# Mutational analysis of a nanobody against a helix-turn-helix protein

The target was a helix-turn-helix protein from Sphingobacteriaceae, or possibly one domain of it.

Target sequence: MAKKEKKEPIYRIGAILAEQGVKKEVFAGLVGVNSGTVSEWINHKGYPEASRLPKIAEVLNVNRQLLLIETKPKEGKSPAQIKTEEKETR

Starting nanobody, numbered sequentially along the chain: QVKLQESGGGLVQPGESLTLSCAVSVRLSNVGWMGWYRQAPGKQREMVASILRSGETVYLDSVKGRFTVSRDNTKNTVKLQMNSLKPEDTAIYYCNAHYRYGGRVRTYWGQGTQVTVSS

The two are predicted to dock like this:
């Protein structure tokens, strides 16, 4: 079987499944994909189509944004942009 | 917290019907999807039927048209109607629930109920 290259991790679906105790075969059946497709998502070798994200969020019972891996803003913002963002902090 | 109690298993002849029931200790409006799973001796546990919060259902191919899963929020129960039972349906059947409490979602399992279809 040919190896697939890892892609940049974008989705935390695997982490959520482990946290909730949901087996990938169960998740795959509920979403309507084969478990090999879920394995690719979990191992960052493929991405779900954006149109599937509402269903994935429903099945995992999480807000849609929780499917994404949290990242930091990149450096290089202007001083004005930094001040505005600090007022909006968490 | 979430407690699941299955009932309705038993010994039947091929072609007969059984209804499994699962009593859930929390309001079903707080339960996401629920499912029925089975495990025959020497085999891995497999999904038989699931029902999403939306009401959408998913079935194992070999039970489609014979089994029906449903939720009754007023009675706080989930049922599996099993028609045209075959010896290969013999297994322990488990109820399973996906429930959000606080900020956490977890999966809960019942103790199982035996279904035996004589050969």

Every structure and every effect on binding described here was predicted by computation rather than measured.

## The CDR contacts with target Gln20, Lys55 and Val59

The first mutant, Leu52Asp/Val105Thr/Arg106Tyr, was a large regression in predicted binding from the starting design, the current lead. Binder Leu52 in CDR2 had rested against target Lys55, while in CDR3 Val105 had met target Gln20 and Asn61, and Arg106 had only grazed that glutamine. Aspartate might have paired with the lysine, but the mutant could not be placed reliably on the target, and no single mutation could be blamed.

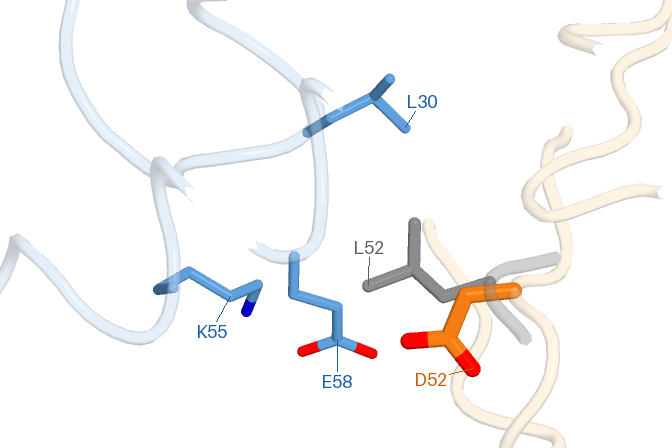
Leu52Asp overlaid on the earlier pose, with the old side chain in gray, the new one in orange, and target Leu30, Lys55 and Glu58 in blue. Here and below, any dashes link polar atoms that lie close in one sampled model; the discussion ignores those that don't recur across predictions.

In silico, Trp33Ser/His98Tyr/Arg106Tyr lowered affinity sharply. Binder Trp33 in CDR1 had covered a hydrophobic patch of target Val22, Val26, Leu30 and Val59, and had hydrogen bonded to the Val59 backbone. Binder His98 had hydrogen bonded to target Gln20 and lain against target Leu60. No dependable complex emerged, plausibly in part because serine could not replace the broad nonpolar face of an indole ring.

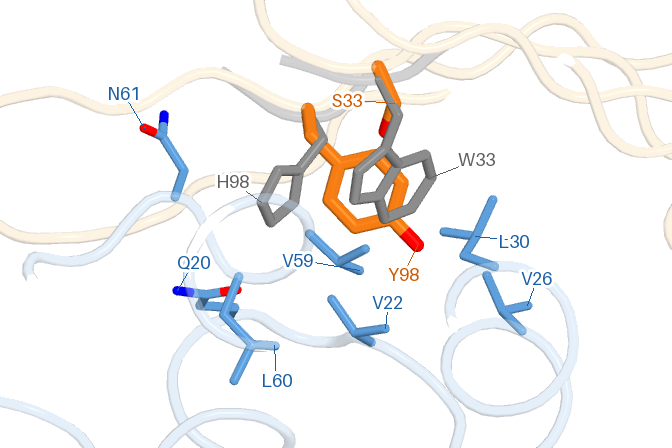
His98Tyr and Trp33Ser overlaid on the earlier pose, with target residues including Gln20, Val26, Val59 and Leu60.

For Arg53Ser/Arg106His, modelled binding was far weaker than that of the current lead. Binder Arg53 and Arg106 had made only glancing contact with target Asn61 and Gln20, respectively, yet the mutant had no well-defined binding mode. Such marginal contacts did not explain the loss.

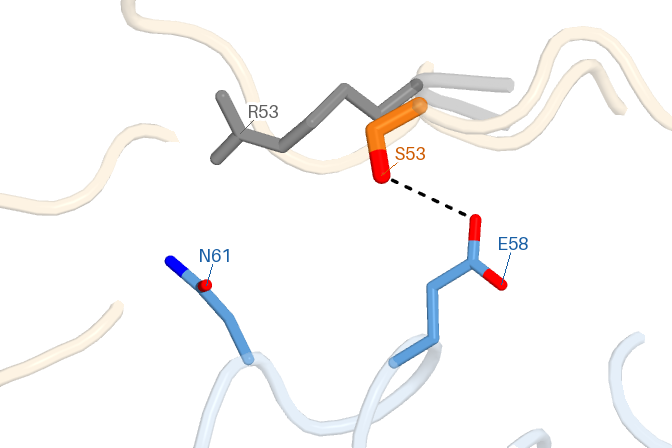
Arg53Ser, shown with target Glu58 and Asn61.

Trp33Asp/Val105Arg/Thr107Asn was a severe predicted setback, with no trustworthy placement. Binder Thr107 had tied CDR3 to the backbone of target Gln20, partly through main-chain pairing, and its β-branched side chain may have favored the required conformation. The other mutations put charges where nonpolar binder residues had met the target, which was probably costly for aspartate on the hydrophobic patch.

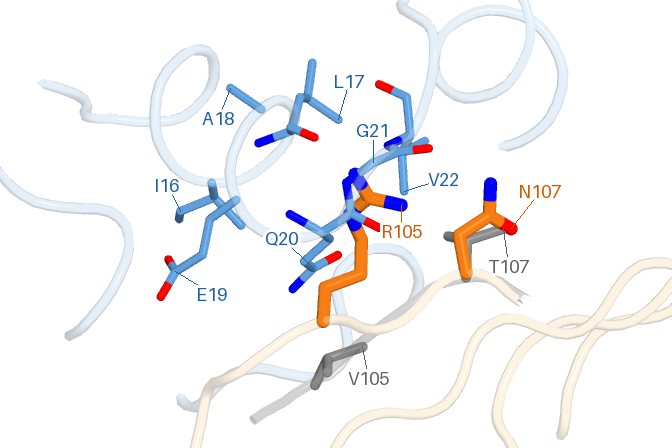
Val105Arg and Thr107Asn overlaid on the earlier pose, beside target residues Ile16 to Val22.

## CDR1 and the target segment from Glu58 to Asn61

Leu28Val/Gly32Asn was computed to raise affinity, and the mutant became the current lead. Binder Gly32 had made no stable contact, whereas Asn32 hydrogen bonded to the backbone of target Glu58 and Val59 and leaned on target Asn61. An amide suits the end of a helix, where backbone carbonyls often lack partners. Binder residue 28 stayed out of contact, so Asn32 was the likelier contributor, although it was not tested alone.

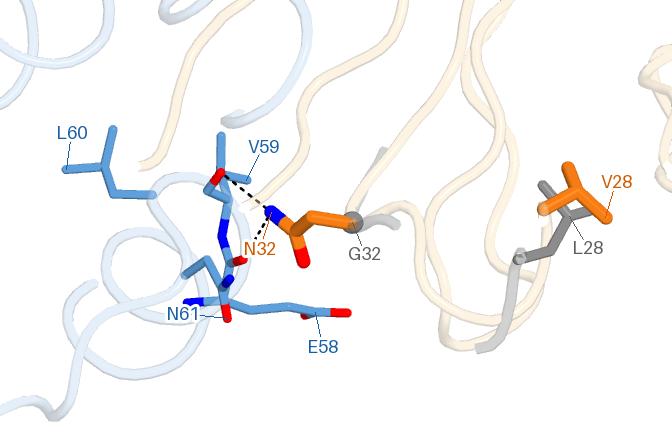
Gly32Asn and Leu28Val, shown with target Glu58, Val59, Leu60 and Asn61.

The Val31Ile/Trp33Arg/Thr107Asn mutant was predicted to bind much more weakly than the current lead, and its position on the target was uncertain. Binder Val31 had held no lasting contact, but Trp33 and Thr107 had engaged the target's hydrophobic patch and Gln20 backbone. Arginine, though large, was presumably a poor partner for valines and leucine.

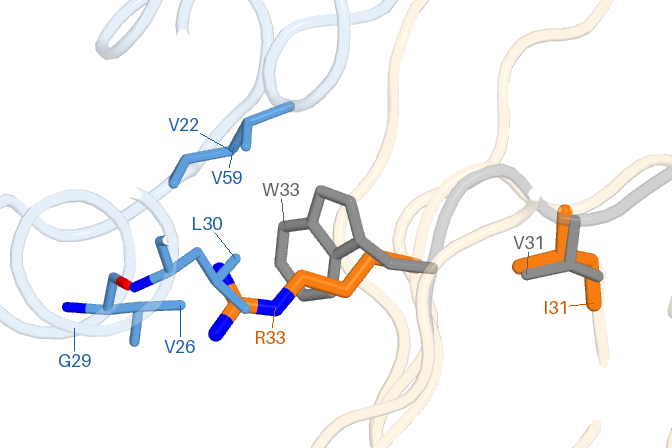
Trp33Arg and Val31Ile overlaid on the earlier pose, with target Val22, Val26, Gly29, Leu30 and Val59.

## Binder position 50 and target Leu30

Ser50His/Val105Thr was a step back in modelled binding. Binder His50 lay against target Leu30, which serine had scarcely reached, and binder Thr105 kept valine's contact with target Gln20. Elsewhere, binder Arg100 lost its hydrogen bond to the backbone of target Asn61. The added contact therefore brought no net benefit, perhaps because the mutations shifted the fit.

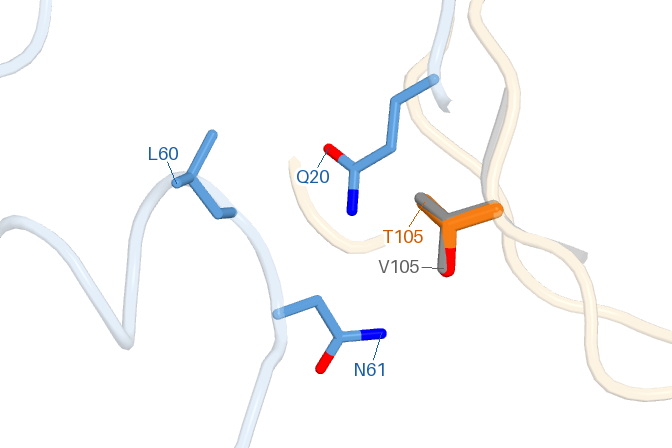
Val105Thr, shown with target Gln20, Leu60 and Asn61.

By calculation, Ser50Thr/Glu56Ile/Arg100Pro greatly reduced affinity and left no credible complex. Binder Glu56 had formed a salt bridge with target Lys55, despite lying near the like charge of target Glu58, and isoleucine could not supply that pairing. Proline removed the binder arginine that had bonded to target Asn61 and may also have distorted CDR3. The effect of the extra methyl group near target Leu30 could not be separated from these changes.

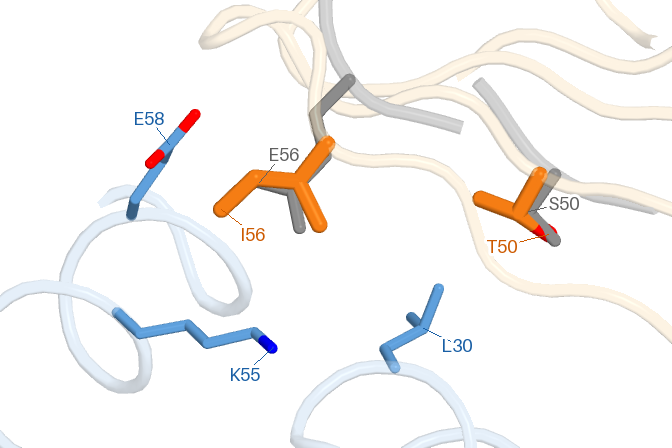
Glu56Ile and Ser50Thr, shown with target Leu30, Lys55 and Glu58.

## The CDR3 and CDR2 edges of the interface

Predicted binding of Arg106Leu/Thr107Ala fell far below that of the current lead, with no reliable arrangement of the chains. Binder Arg106 had brushed target Glu19 and Gln20, while binder Thr107 had hydrogen bonded to the Gln20 backbone. Alanine could in principle retain main-chain pairing, so threonine's hydroxyl or shape, or the neighboring arginine, probably mattered.

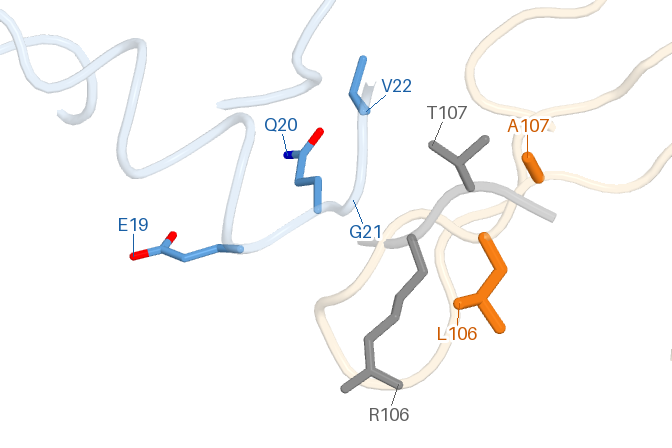
Thr107Ala and Arg106Leu, shown with target Glu19, Gln20, Gly21 and Val22.

Val28Leu/Arg106Tyr marked a steep decline in computed binding and could not be positioned with confidence. The first mutation merely restored the starting residue at a site without stable target contact, which cast suspicion on the second. Binder Arg106 may have offered a favorable charge near target Glu19, although its light contacts did not establish this.

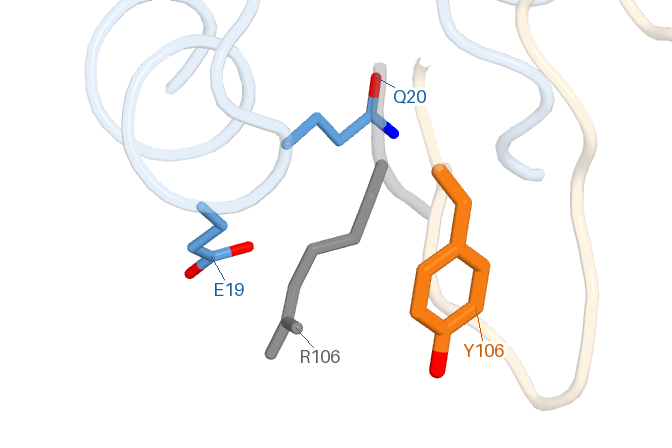
Arg106Tyr, shown with target Glu19 and Gln20.

In the model, Val58Gly/Arg106Tyr cut affinity heavily and gave no settled pose. Binder Val58 had only skimmed target Gly29 and Leu30, though glycine could have loosened its strand. The mutant also lacked the arginine beside target Glu19 and Gln20, whose replacement by tyrosine, histidine or leucine had always accompanied a large loss.

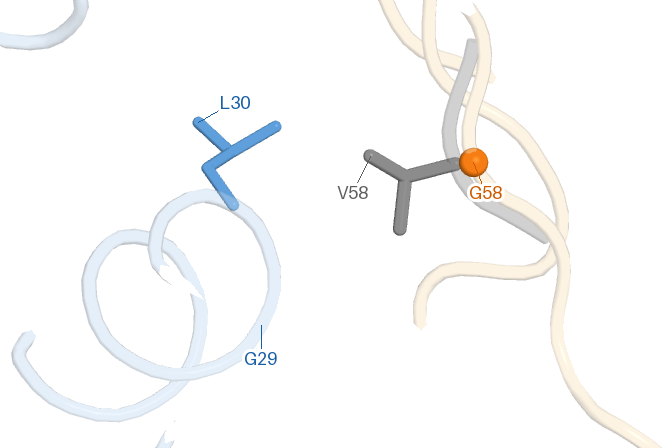
Val58Gly overlaid on the earlier pose, with target Gly29 and Leu30.

With Ser54Gln/Thr107Asp, expected binding was much weaker than that of the current lead, and the complex was poorly defined. Binder Ser54 had lain at the fringe of target Glu58, whereas Thr107 had held the backbone of target Gln20. Aspartate cannot donate a side-chain hydrogen bond and may have been unfavorable near backbone carbonyls.

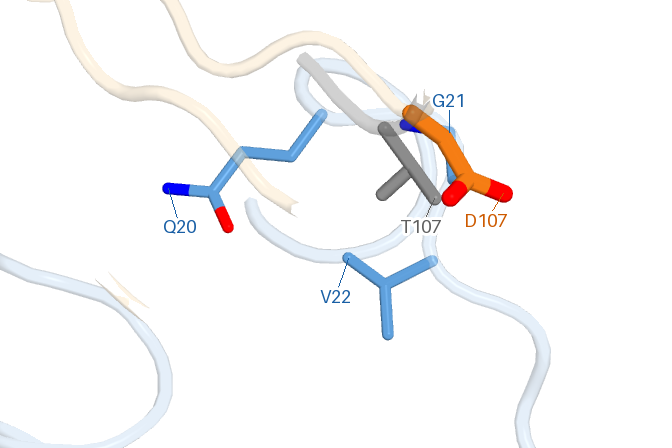
Thr107Asp overlaid on the earlier pose, with target Gln20, Gly21 and Val22.

Glu56Ile/Val58Gly was a major predicted regression, again without a dependable placement. It removed the binder's salt bridge to target Lys55 and the side chain that had skimmed target Gly29 and Leu30. Changes confined to CDR2 were thus enough to upset the model, whether through lost charge pairing, greater flexibility or both.

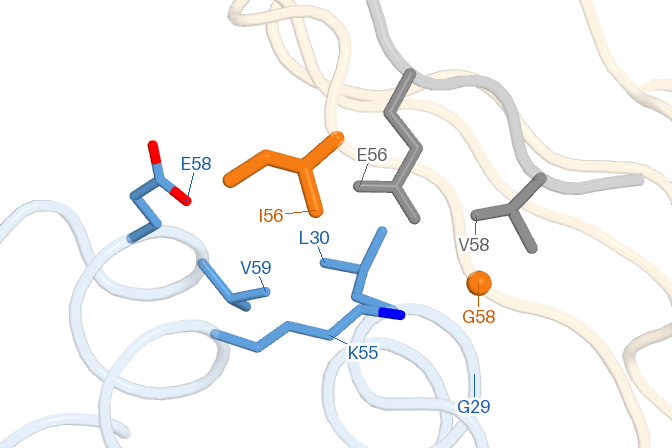
Glu56Ile and Val58Gly, shown with target Gly29, Leu30, Lys55, Glu58 and Val59.

## The surface around target Val26 and the loop periphery

In silico, Asn96Phe/Tyr99Leu raised affinity greatly, and both mutations were carried forward. Binder Asn96 had made no persistent contact, but Phe96 settled against target Val26, plausibly extending coverage of the hydrophobic patch. Binder residue 99 engaged the target in neither form, although an indirect contribution remained possible. In the framework, binder Tyr37 gained contact with target Lys23, and binder Arg45 with target Lys23 and Glu25. These gains apparently outweighed the loss of the contacts that binder Asn32 and Arg100 had made with target Asn61.

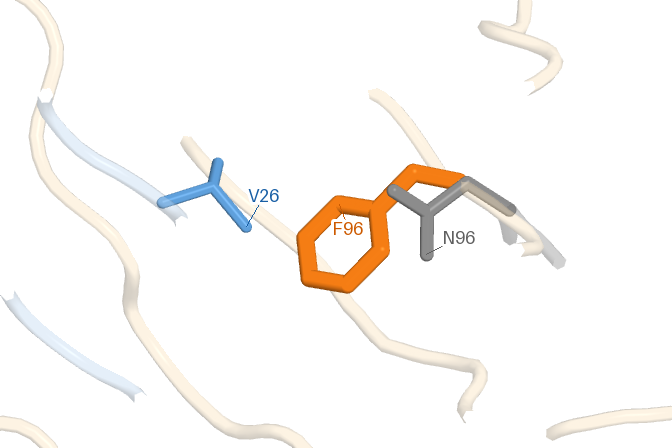
Asn96Phe, shown with target Val26.

The Asn30Asp/Thr57Glu/Tyr101Arg mutant was predicted to bind more strongly than the current lead and replaced it. None of these binder positions touched the target consistently before or after. Binder Asn32 regained its contact with target Asn61, while binder Ser50 eased away from target Leu30. Loop conformation or longer-range electrostatics may have contributed, but the contacts gave no clear explanation.

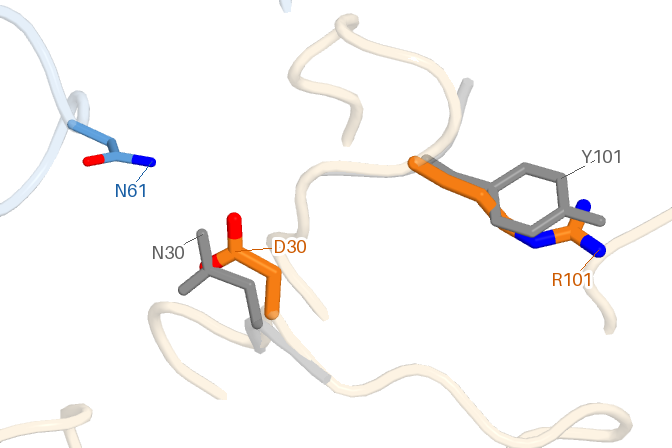
Asn30Asp and Tyr101Arg, shown with target Asn61.

## The contacts around target Val22 and Glu58

Trp33Arg/Thr107Asn was a large step down in computed binding, with no convincing complex. In the current lead, binder Trp33 and Thr107 both lay against target Val22, in addition to their hydrogen bonds to the target backbone. The gains made elsewhere evidently could not compensate for replacing this pair.

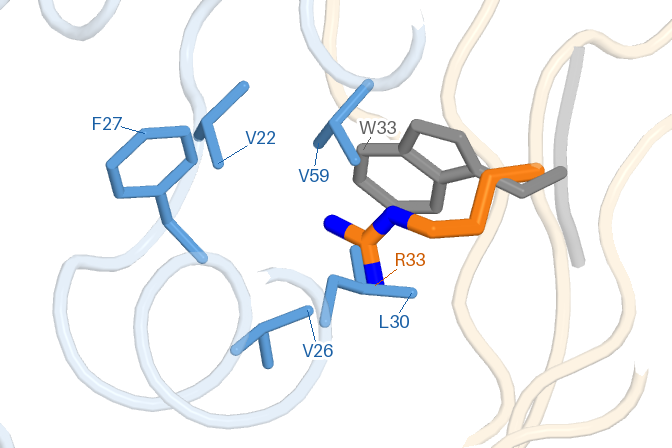
Trp33Arg overlaid on the earlier pose, with target Val22, Val26, Phe27, Leu30 and Val59.

Ser50Tyr/His98Lys/Thr107Ala was calculated to lower affinity drastically and left the binding mode unresolved. Binder His98 had bridged target Gln20 and Leu60, a combined polar and nonpolar role that a flexible, charged lysine might fill poorly. Alanine also removed the hydroxyl near target Gln20, and tyrosine may have crowded target Leu30.

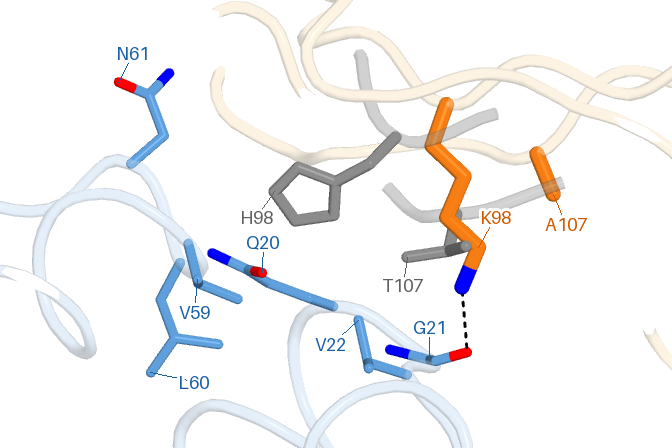
His98Lys and Thr107Ala, shown with target Gln20 to Val22 and Val59 to Asn61.

For Leu52Ala/Ser54Arg, modelled binding was weaker than that of the current lead. Binder Leu52 had by then come to rest on target Glu58, which binder Ser54 grazed. Neither replacement held a stable contact, so the arginine formed no lasting salt bridge with that glutamate. Binder Asn32 also lost contact with target Asn61, and the reduced packing probably accounted for the decline.

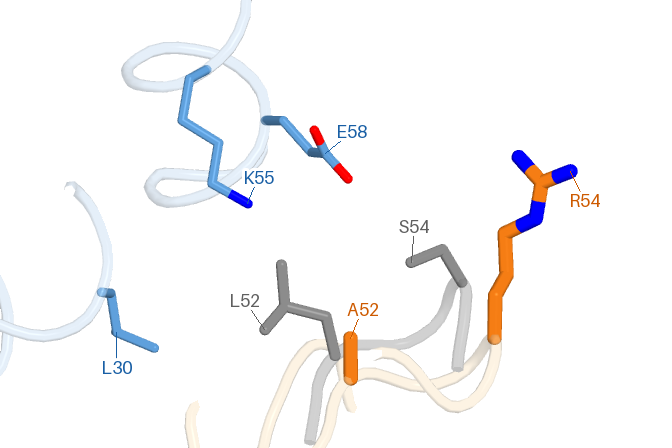
Leu52Ala and Ser54Arg, shown with target Leu30, Lys55 and Glu58.

## The interface as a whole

The best design carried Leu28Val/Asn30Asp/Gly32Asn/Thr57Glu/Asn96Phe/Tyr99Leu/Tyr101Arg. Its predicted binding was far stronger than that of the starting nanobody, and its interface was modelled with confidence.

Final sequence: QVKLQESGGGLVQPGESLTLSCAVSVRVSDVNWMGWYRQAPGKQREMVASILRSGEEVYLDSVKGRFTVSRDNTKNTVKLQMNSLKPEDTAIYYCFAHLRRGGRVRTYWGQGTQVTVSS

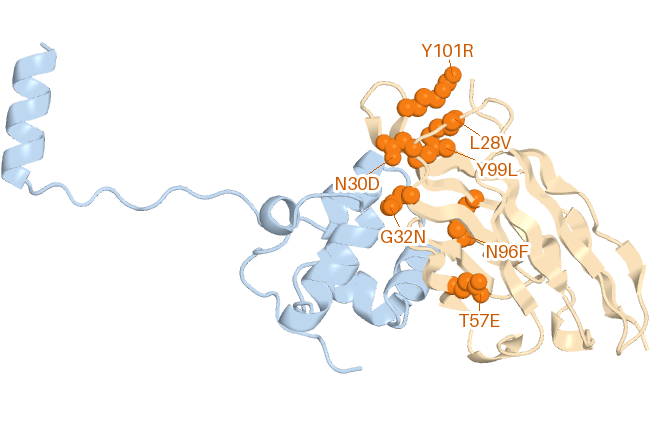
The final complex, with the target in pale blue, the binder in pale orange and the side chains that differ from the start as orange spheres.

The predictions favored a binder that covered the target's Val22, Val26, Leu30 and Val59 patch with large nonpolar side chains: Trp33 and Phe96, supported by framework Tyr37, Met47 and Trp109. Around this core they favored hydrogen bonding residues, with Asn32 on the backbone of target Glu58 and Val59, and His98 and Thr107 on target Gln20. At the margins, aliphatic Leu52 and Val105 rested on target Glu58 and Gln20, while binder Glu56 and Arg45 formed salt bridges with target Lys55 and Glu25, respectively.

The predictions disfavored mutants with a small or charged residue at binder position 33, a larger residue at 50 or glycine at 58, as well as those replacing binder Leu52, Glu56, His98, Val105, Thr107 or the lightly contacting Arg106. Because every mutant combined several mutations, these preferences remained inferences from recurring patterns rather than isolated effects.